# Editing a minibinder against a HocA family protein

The starting design is an 84-residue minibinder that lays strands, loops and a helix against an immunity 26/phosphotriesterase HocA family protein from the Sinorhizobium/Ensifer group. Every structure and outcome here is computed, with no measurement behind it.

Target sequence, possibly one domain of the protein: MAKKQALTGDFVEIKLKEGVYCFARVLREPYFAFYDACSEDTQEVEELAARTVMFKLAVMNRALGSGRWRVIGHRPLEEELQLPIKTFRQDAISRKLYVYVDGQERPATREECEGLERAAVWDPEHVEDRLRDHYAGVPNKWTESLKLKADAKVAPTPQ

Starting binder: SKEDDIEIEITPADVPLFFAKMSVEKQDKFFDYMISRMDKAYGLSEEEKEKIRKALRKLRENPGSLEEVEVGGRKLKLTLHYFN

This is the structural model for those sequences.
Amino acid sequence: MAKKQALTGDFVEIKLKEGVYCFARVLREPYFAFYDACSEDTQEVEELAARTVMFKLAVMNRALGSGRWRVIGHRPLEEELQLPIKTFRQDAISRKLYVYVDGQERPATREECEGLERAAVWDPEHVEDRLRDHYAGVPNKWTESLKLKADAKVAPTPQ
Amino acid sequence: SKEDDIEIEITPADVPLFFAKMSVEKQDKFFDYMISRMDKAYGLSEEEKEKIRKALRKLRENPGSLEEVEVGGRKLKLTLHYFN
Repeated sequence: MAKKQALTGDFVEIKLKEGVYCFARVLREPYFAFYDACSEDTQEVEELAARTVMFKLAVMNRALGSGRWRVIGHRPLEEELQLPIKTFRQDAISRKLYVYVDGQERPATREECEGLERAAVWDPEHVEDRLRDHYAGVPNKWTESLKLKADAKVAPTPQ
Repeated sequence: SKEDDIEIEITPADVPLFFAKMSVEKQDKFFDYMISRMDKAYGLSEEEKEKIRKALRKLRENPGSLEEVEVGGRKLKLTLHYFN
């Protein structure tokens, strides 16, 4: 079976701009872990595996299927990268919160949802924007739009 | 105002994949779906549904802005964000 699909445990290189690369790990589909690693050169996978994971995101398959993100190596996943990935969902209308894990959701408290990524499938281009913004030290608008918001009664500072 | 304002936040996680690349007709079908859900939650008149539909169309053209619609004496605050 011809495989354009990445395998769990693959390392991928992501070109942010000319001469600037960052790196991720393929987790169970459709998740990736993104390393705190930004370089002008390809990194060795052993060195990458020792880096901190900044965040984990679900990403559309075309990130790899189109060749946009390049596989550069492979190792079996560490146990910590095999743990279930929790995300949250907030219903747009009822505002009720849920934790989503492995295709299942359950009601959740605000406390349980703090620090989790919202259950969304990212376009690879928007992940690249997030990565560029991260290394530039500025907020990313997609990340901001997906954050768990404070209650409406506690409004941020006016413009 | 008289009662707690209604907040409806539509994020990139709520819209169909490739929403921005869909035809206007398909985008409007998603808005009708959301309006149907709002109707079930709040009981909307046809006039109120039309006001919300117009607000969603404005938000499609200016994502991240805020639209407000009066619903049964309450203020319905509506935002829409989606991936390009």

The binder's I8, M34, R37 and M38 surround target I93, and R37 also forms a salt bridge with target D91. On the binder's first strand, E9 pairs with target R95 and K149. In its loops, P12 rests on target L146, A13 on target R118 and A120, and F83 on the rings of target W122, H126 and W142.

Each trial edits the parent sequence, meaning the best binder so far.

## Trial 1: Positions 13, 81 and 84

The edits are A to L at position 13, H to S at 81 and N to I at 84. A13 touches target R118 and A120, H81 target S145, and N84 target W142. Binding is expected to fall far below that of the parent sequence. No reliable pose emerges; leucine may be too bulky for alanine's place.

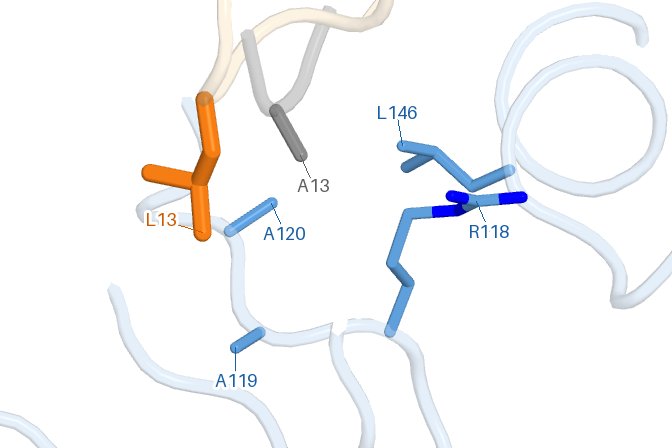
A to L at 13, overlaid on the parent's pose, with the old side chain gray, the new one orange, and target R118, A120 and L146 blue. Each close-up shows one of several predicted models, with close polar atoms joined by dashes; a bond that most other predictions lack is treated as absent in the text.

## Trial 2: Positions 10, 12 and 18

This trial makes I to V at position 10, P to I at 12 and F to I at 18. The originals graze target A92 and contact target L146 and M60, respectively. The predicted interface is much worse. The binder's placement becomes uncertain, perhaps because proline was stiffening its loop.

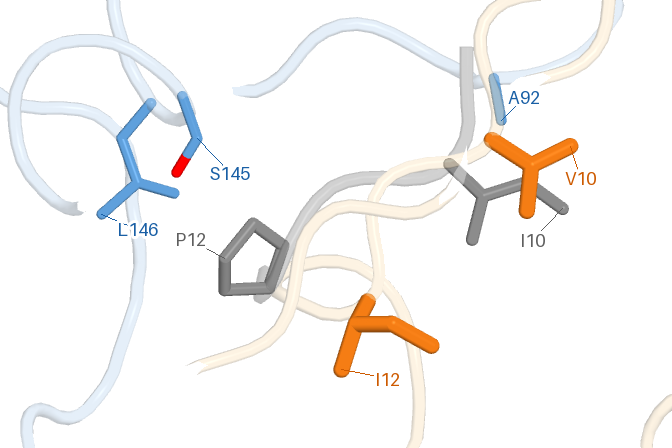
P to I at 12 and I to V at 10, overlaid on the parent's pose beside target A92, S145 and L146.

## Trial 3: Positions 10, 34 and 83

I to L at position 10 joins M to G at 34 and F to Y at 83. I10 brushes target A92, M34 covers target I93, and F83 meets the target's three rings. With these in place, the modelled binder badly underperforms the parent sequence. It finds no convincing pose. Glycine removes a hydrophobic side chain and may loosen the helix.

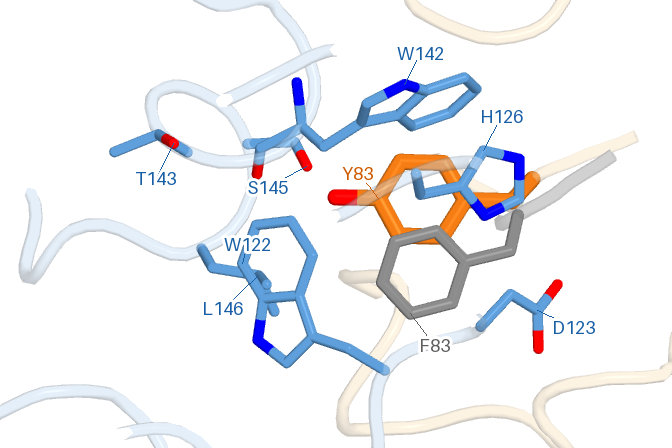
F to Y at 83, overlaid on the parent's pose among target W122, H126 and W142.

## Trial 4: Positions 12 and 83

P to M at position 12 and F to L at 83 alter the contacts with target L146 and the target's ring cluster, respectively. Binding is expected to drop sharply. No dependable pose remains, possibly because two hydrophobic contacts change at once.

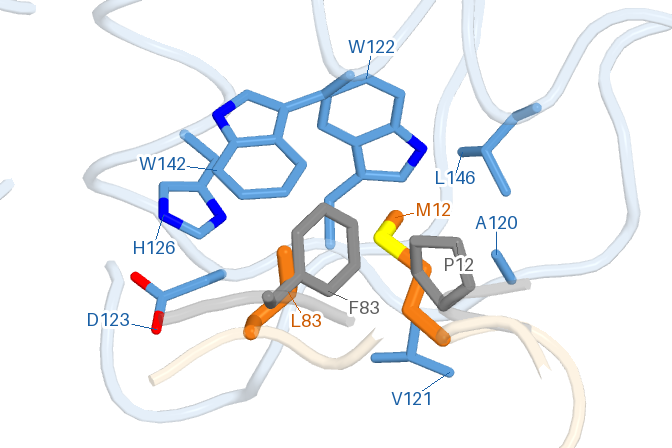
F to L at 83 and P to M at 12, with target W122, H126, W142 and L146.

## Trial 5: Positions 6, 11 and 83

Here I to L at position 6 and T to Y at 11 accompany F to L at 83, the ring cluster's partner. I6 has no lasting contact, while T11 skims target R118, S145 and L146. The computed interface is worse than the parent's.

The pose shifts. Y11 lies against target R118 and L146 and hydrogen-bonds to the backbone of target S145, while L6 grazes target P156. Of the target's rings, L83 keeps only W142, and binder I8, E9 and P12 lose their links to target I93, K149 and L146. The losses probably outweigh the gains.

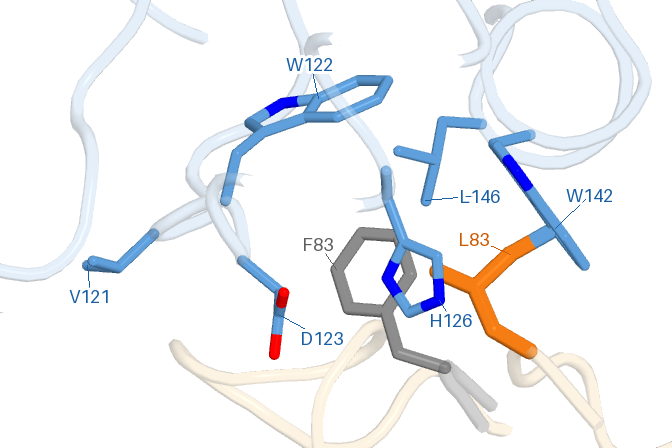
F to L at 83, with target W122, H126 and W142.

## Trial 6: Positions 8, 9 and 37

The edits are I to M at position 8, E to W at 9 and R to I at 37. I8 and R37 touch target I93, and R37 pairs with target D91. E9 bridges target R95 and K149 and shares a backbone hydrogen bond with target A92. In the prediction, this binder trails the parent sequence by far. Its pose is unresolved, plausibly because two complementary charges disappear.

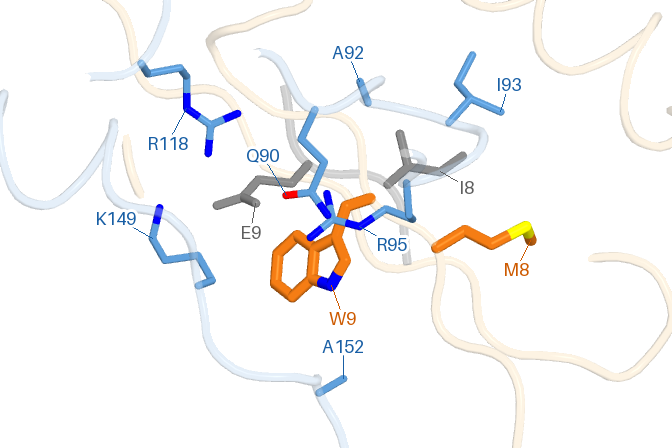
E to W at 9 and I to M at 8, overlaid on the parent's pose near target I93, R95 and K149.

## Trial 7: Positions 11, 13 and 83

T to Y at position 11 comes with A to V at 13 and F to S at 83. T11 and A13 both border target R118, and F83 sits against the ring cluster. Expected binding decreases steeply. No clear pose forms; serine is probably too small and polar to replace a phenyl ring.

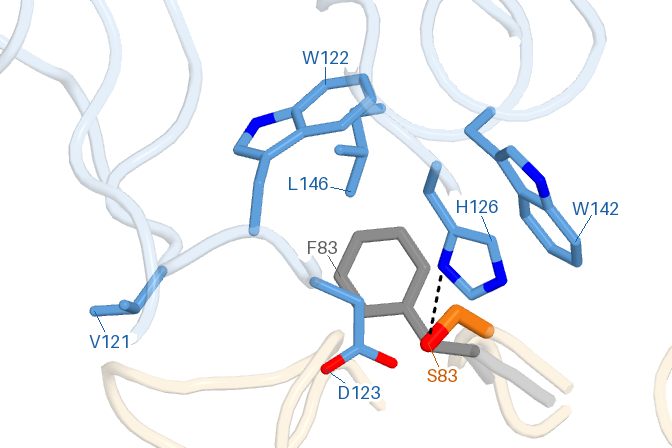
F to S at 83, with target W122, H126 and W142.

## Trial 8: Positions 7, 13 and 18

This variant carries E to D at position 7, A to P at 13 and F to M at 18. E7 contacts target A152, A13 target R118 and A120, and F18 target M60. The interface is predicted to be far poorer. The binder cannot be placed reliably, and a second consecutive proline may distort its loop.

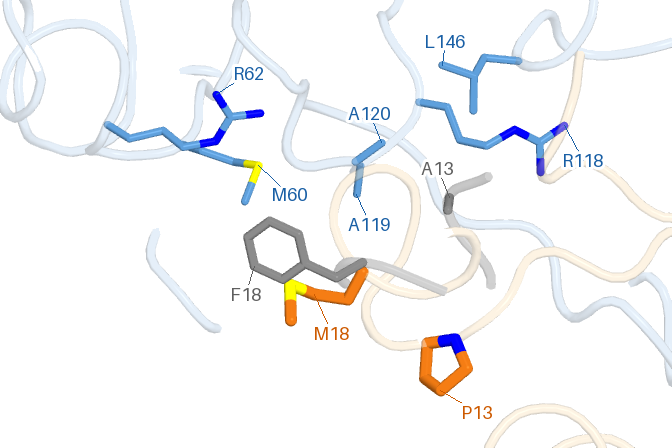
A to P at 13 and F to M at 18, overlaid on the parent's pose by target M60, R118 and A120.

## Trial 9: Positions 9 and 47

E to D at position 9 shortens the acid that engages target A92, R95 and K149. E to S at 47 changes a second-helix residue with no stable target contact. With both in place, the binder is predicted to outbind the parent sequence, and both edits carry forward.

D9 keeps the salt bridge to target R95, now simply rests against target K149, and loses the backbone bond. Binder E7 gains a bridge to R95, while S47 stays out of contact. The shorter acid may let two carboxylates share the arginine, though S47 could also contribute.

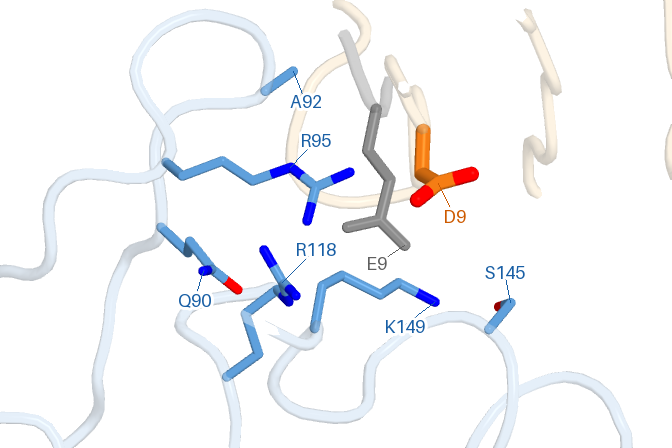
E to D at 9, with target A92, R95 and K149.

## Trial 10: Positions 18 and 34

F to Y at position 18 and M to R at 34 replace side chains touching target M60 and I93, respectively. Binding is expected to decrease greatly relative to the new parent sequence. No trustworthy pose appears; charged arginine likely makes a poor neighbor for isoleucine.

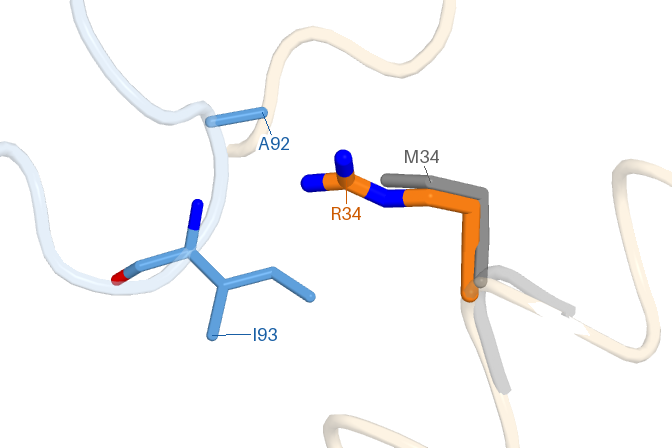
M to R at 34, overlaid on the parent's pose beside target A92 and I93.

## Trial 11: Positions 13, 18 and 37

The edits are A to L at position 13, F to H at 18 and R to E at 37. The old residues' target partners include A120, M60 and D91, respectively. The modelled interface is much worse. The pose is uncertain, and E37 may repel target D91.

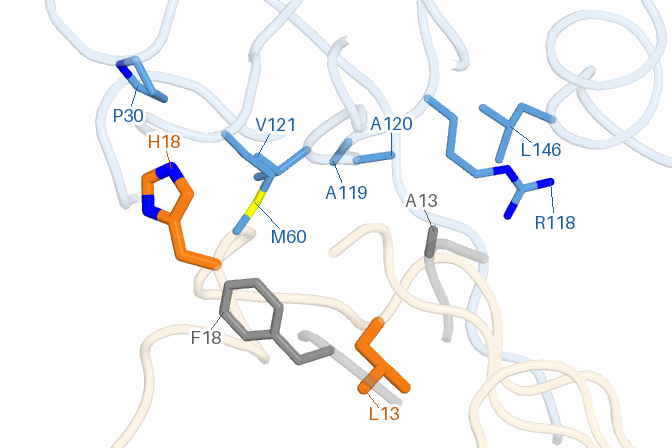
A to L at 13 and F to H at 18, with target M60, R118 and A120.

## Trial 12: Positions 9 and 83

D to Q at position 9 neutralizes a partner of target R95, and F to W at 83 enlarges the side chain at the ring cluster. The binder is predicted to underperform the parent sequence by a wide margin.

W83 keeps all three rings, adds target L146 and hydrogen-bonds to target S145. Q9 still touches target K149 but makes no salt bridge. The lost charge may be responsible, or tryptophan may fit awkwardly despite its added contacts.

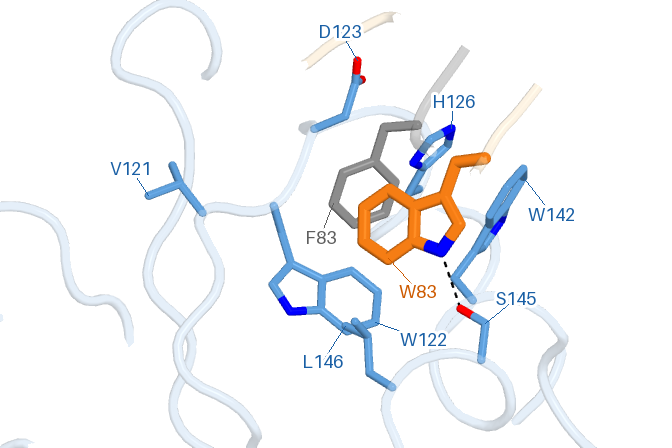
F to W at 83, with target W122, H126, W142, S145 and L146.

## Trial 13: Positions 41 and 83

A to Y at position 41, which lightly touches target I93, accompanies F to Y at 83 in the ring cluster. Expected binding falls a long way.

Y41 reaches target I93 and S94, and Y83 trades target W122 for D123. Binder E7 loses its bridge to target R95, and binder F18 leaves target M60. Accommodating the tyrosines may disturb these distant contacts.

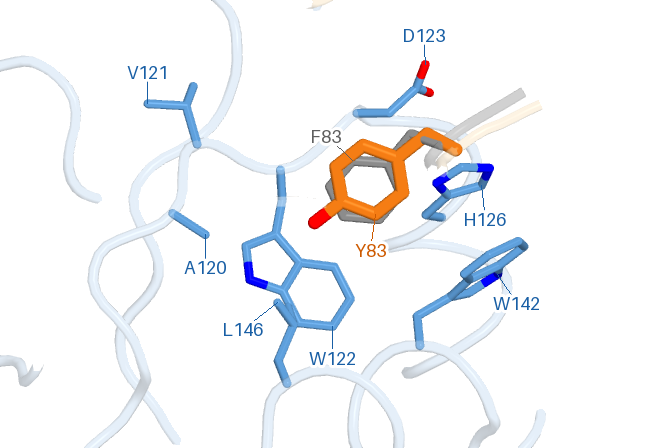
F to Y at 83, with target W122, D123, H126 and W142.

## Trial 14: Positions 7, 82 and 83

This trial makes E to L at position 7, Y to F at 82 and F to I at 83. E7 pairs with target R95, Y82 brushes target W142, and F83 contacts the cluster. The computed interface is far worse. No settled pose results, perhaps because a salt bridge and aromatic packing go together.

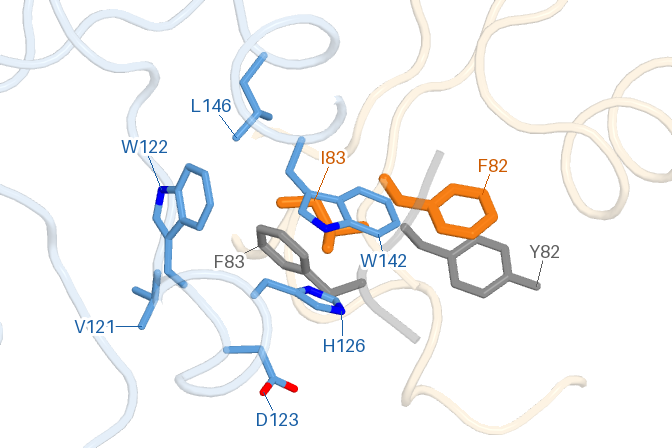
F to I at 83 and Y to F at 82, with target W122, H126 and W142.

## Trial 15: Positions 18, 65 and 79

The edits are F to G at position 18, S to K at 65 and T to E at 79. F18 leans on target M60, while S65 and T79 have no persistent contact. The modelled binder outbinds the parent sequence, so all three edits carry forward.

On the third strand, E79 forms a salt bridge with target K149, whereas G18 and K65 make no steady contact. The bridge is a plausible cause, although glycine might also relax its loop.

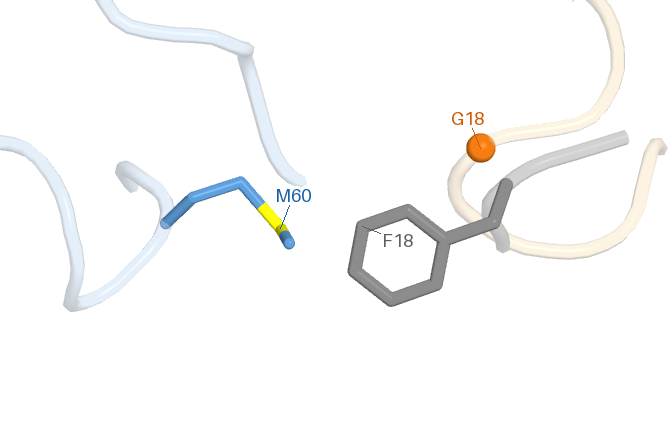
F to G at 18, with target M60.

## Trial 16: Positions 12, 37 and 42

P to R at position 12 joins R to K at 37 and Y to F at 42. P12 contacts target S145 and L146, R37 engages target D91 and I93, and Y42 grazes that isoleucine. Binding is expected to decrease sharply. There is no reliable pose; arginine may suit proline's compact site poorly.

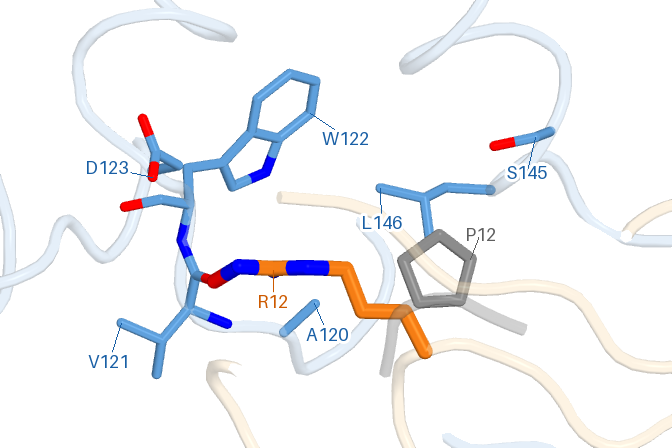
P to R at 12, with target W122, S145 and L146.

## Trial 17: Positions 17 and 82

L to V at position 17 shortens a partner of target V121, and Y to S at 82 replaces a ring that skims target W142. The predicted interface is much worse than the parent's.

V17 loses its contact, S82 still brushes target W142, and binder D9 gains a backbone hydrogen bond to target A92. Valine may lack the necessary reach, or Y82 may support the binder's own structure.

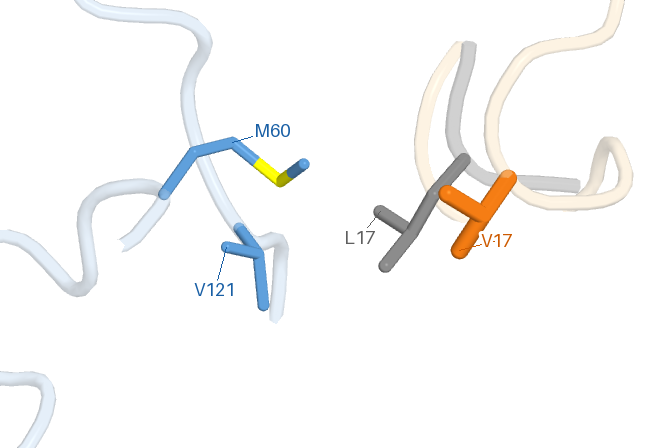
L to V at 17, with target M60 and V121.

## The final design

The best design comes from trial 15 and is predicted to bind far better than the start. It carries E to D at position 9, F to G at 18, E to S at 47, S to K at 65 and T to E at 79.

Final binder: SKEDDIEIDITPADVPLGFAKMSVEKQDKFFDYMISRMDKAYGLSESEKEKIRKALRKLRENPGKLEEVEVGGRKLKLELHYFN

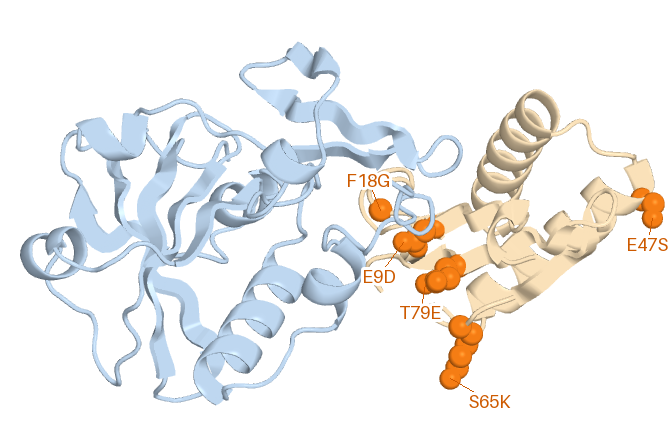
The final complex, with the target pale blue, the binder pale orange and side chains that differ from the start as orange spheres.

## What this target wants

Because edits always come in groups, preferences at single positions are inferences. The predictions favor phenylalanine at binder position 83, against target W122, H126 and W142. Every variant with Y, W, L, I or S there fares worse. They also favor hydrophobic binder residues I8, M34 and M38 around target I93, with binder R37 reaching target D91.

In the binder's loop, the favored residues are P12 against target S145 and L146, a small A13 against target R118 and A120, and L17 against target V121. The contact with target M60 appears dispensable. Acids at binder positions 9 and 79 suit the target's nearby positive charges, and both pair with target K149 in the final model.

The predictions argue against bulk at binder positions 12 and 13, glycine or arginine at 34, replacing R37, and removing the charge at 9. They favor keeping these close fits and adding complementary charge beside them.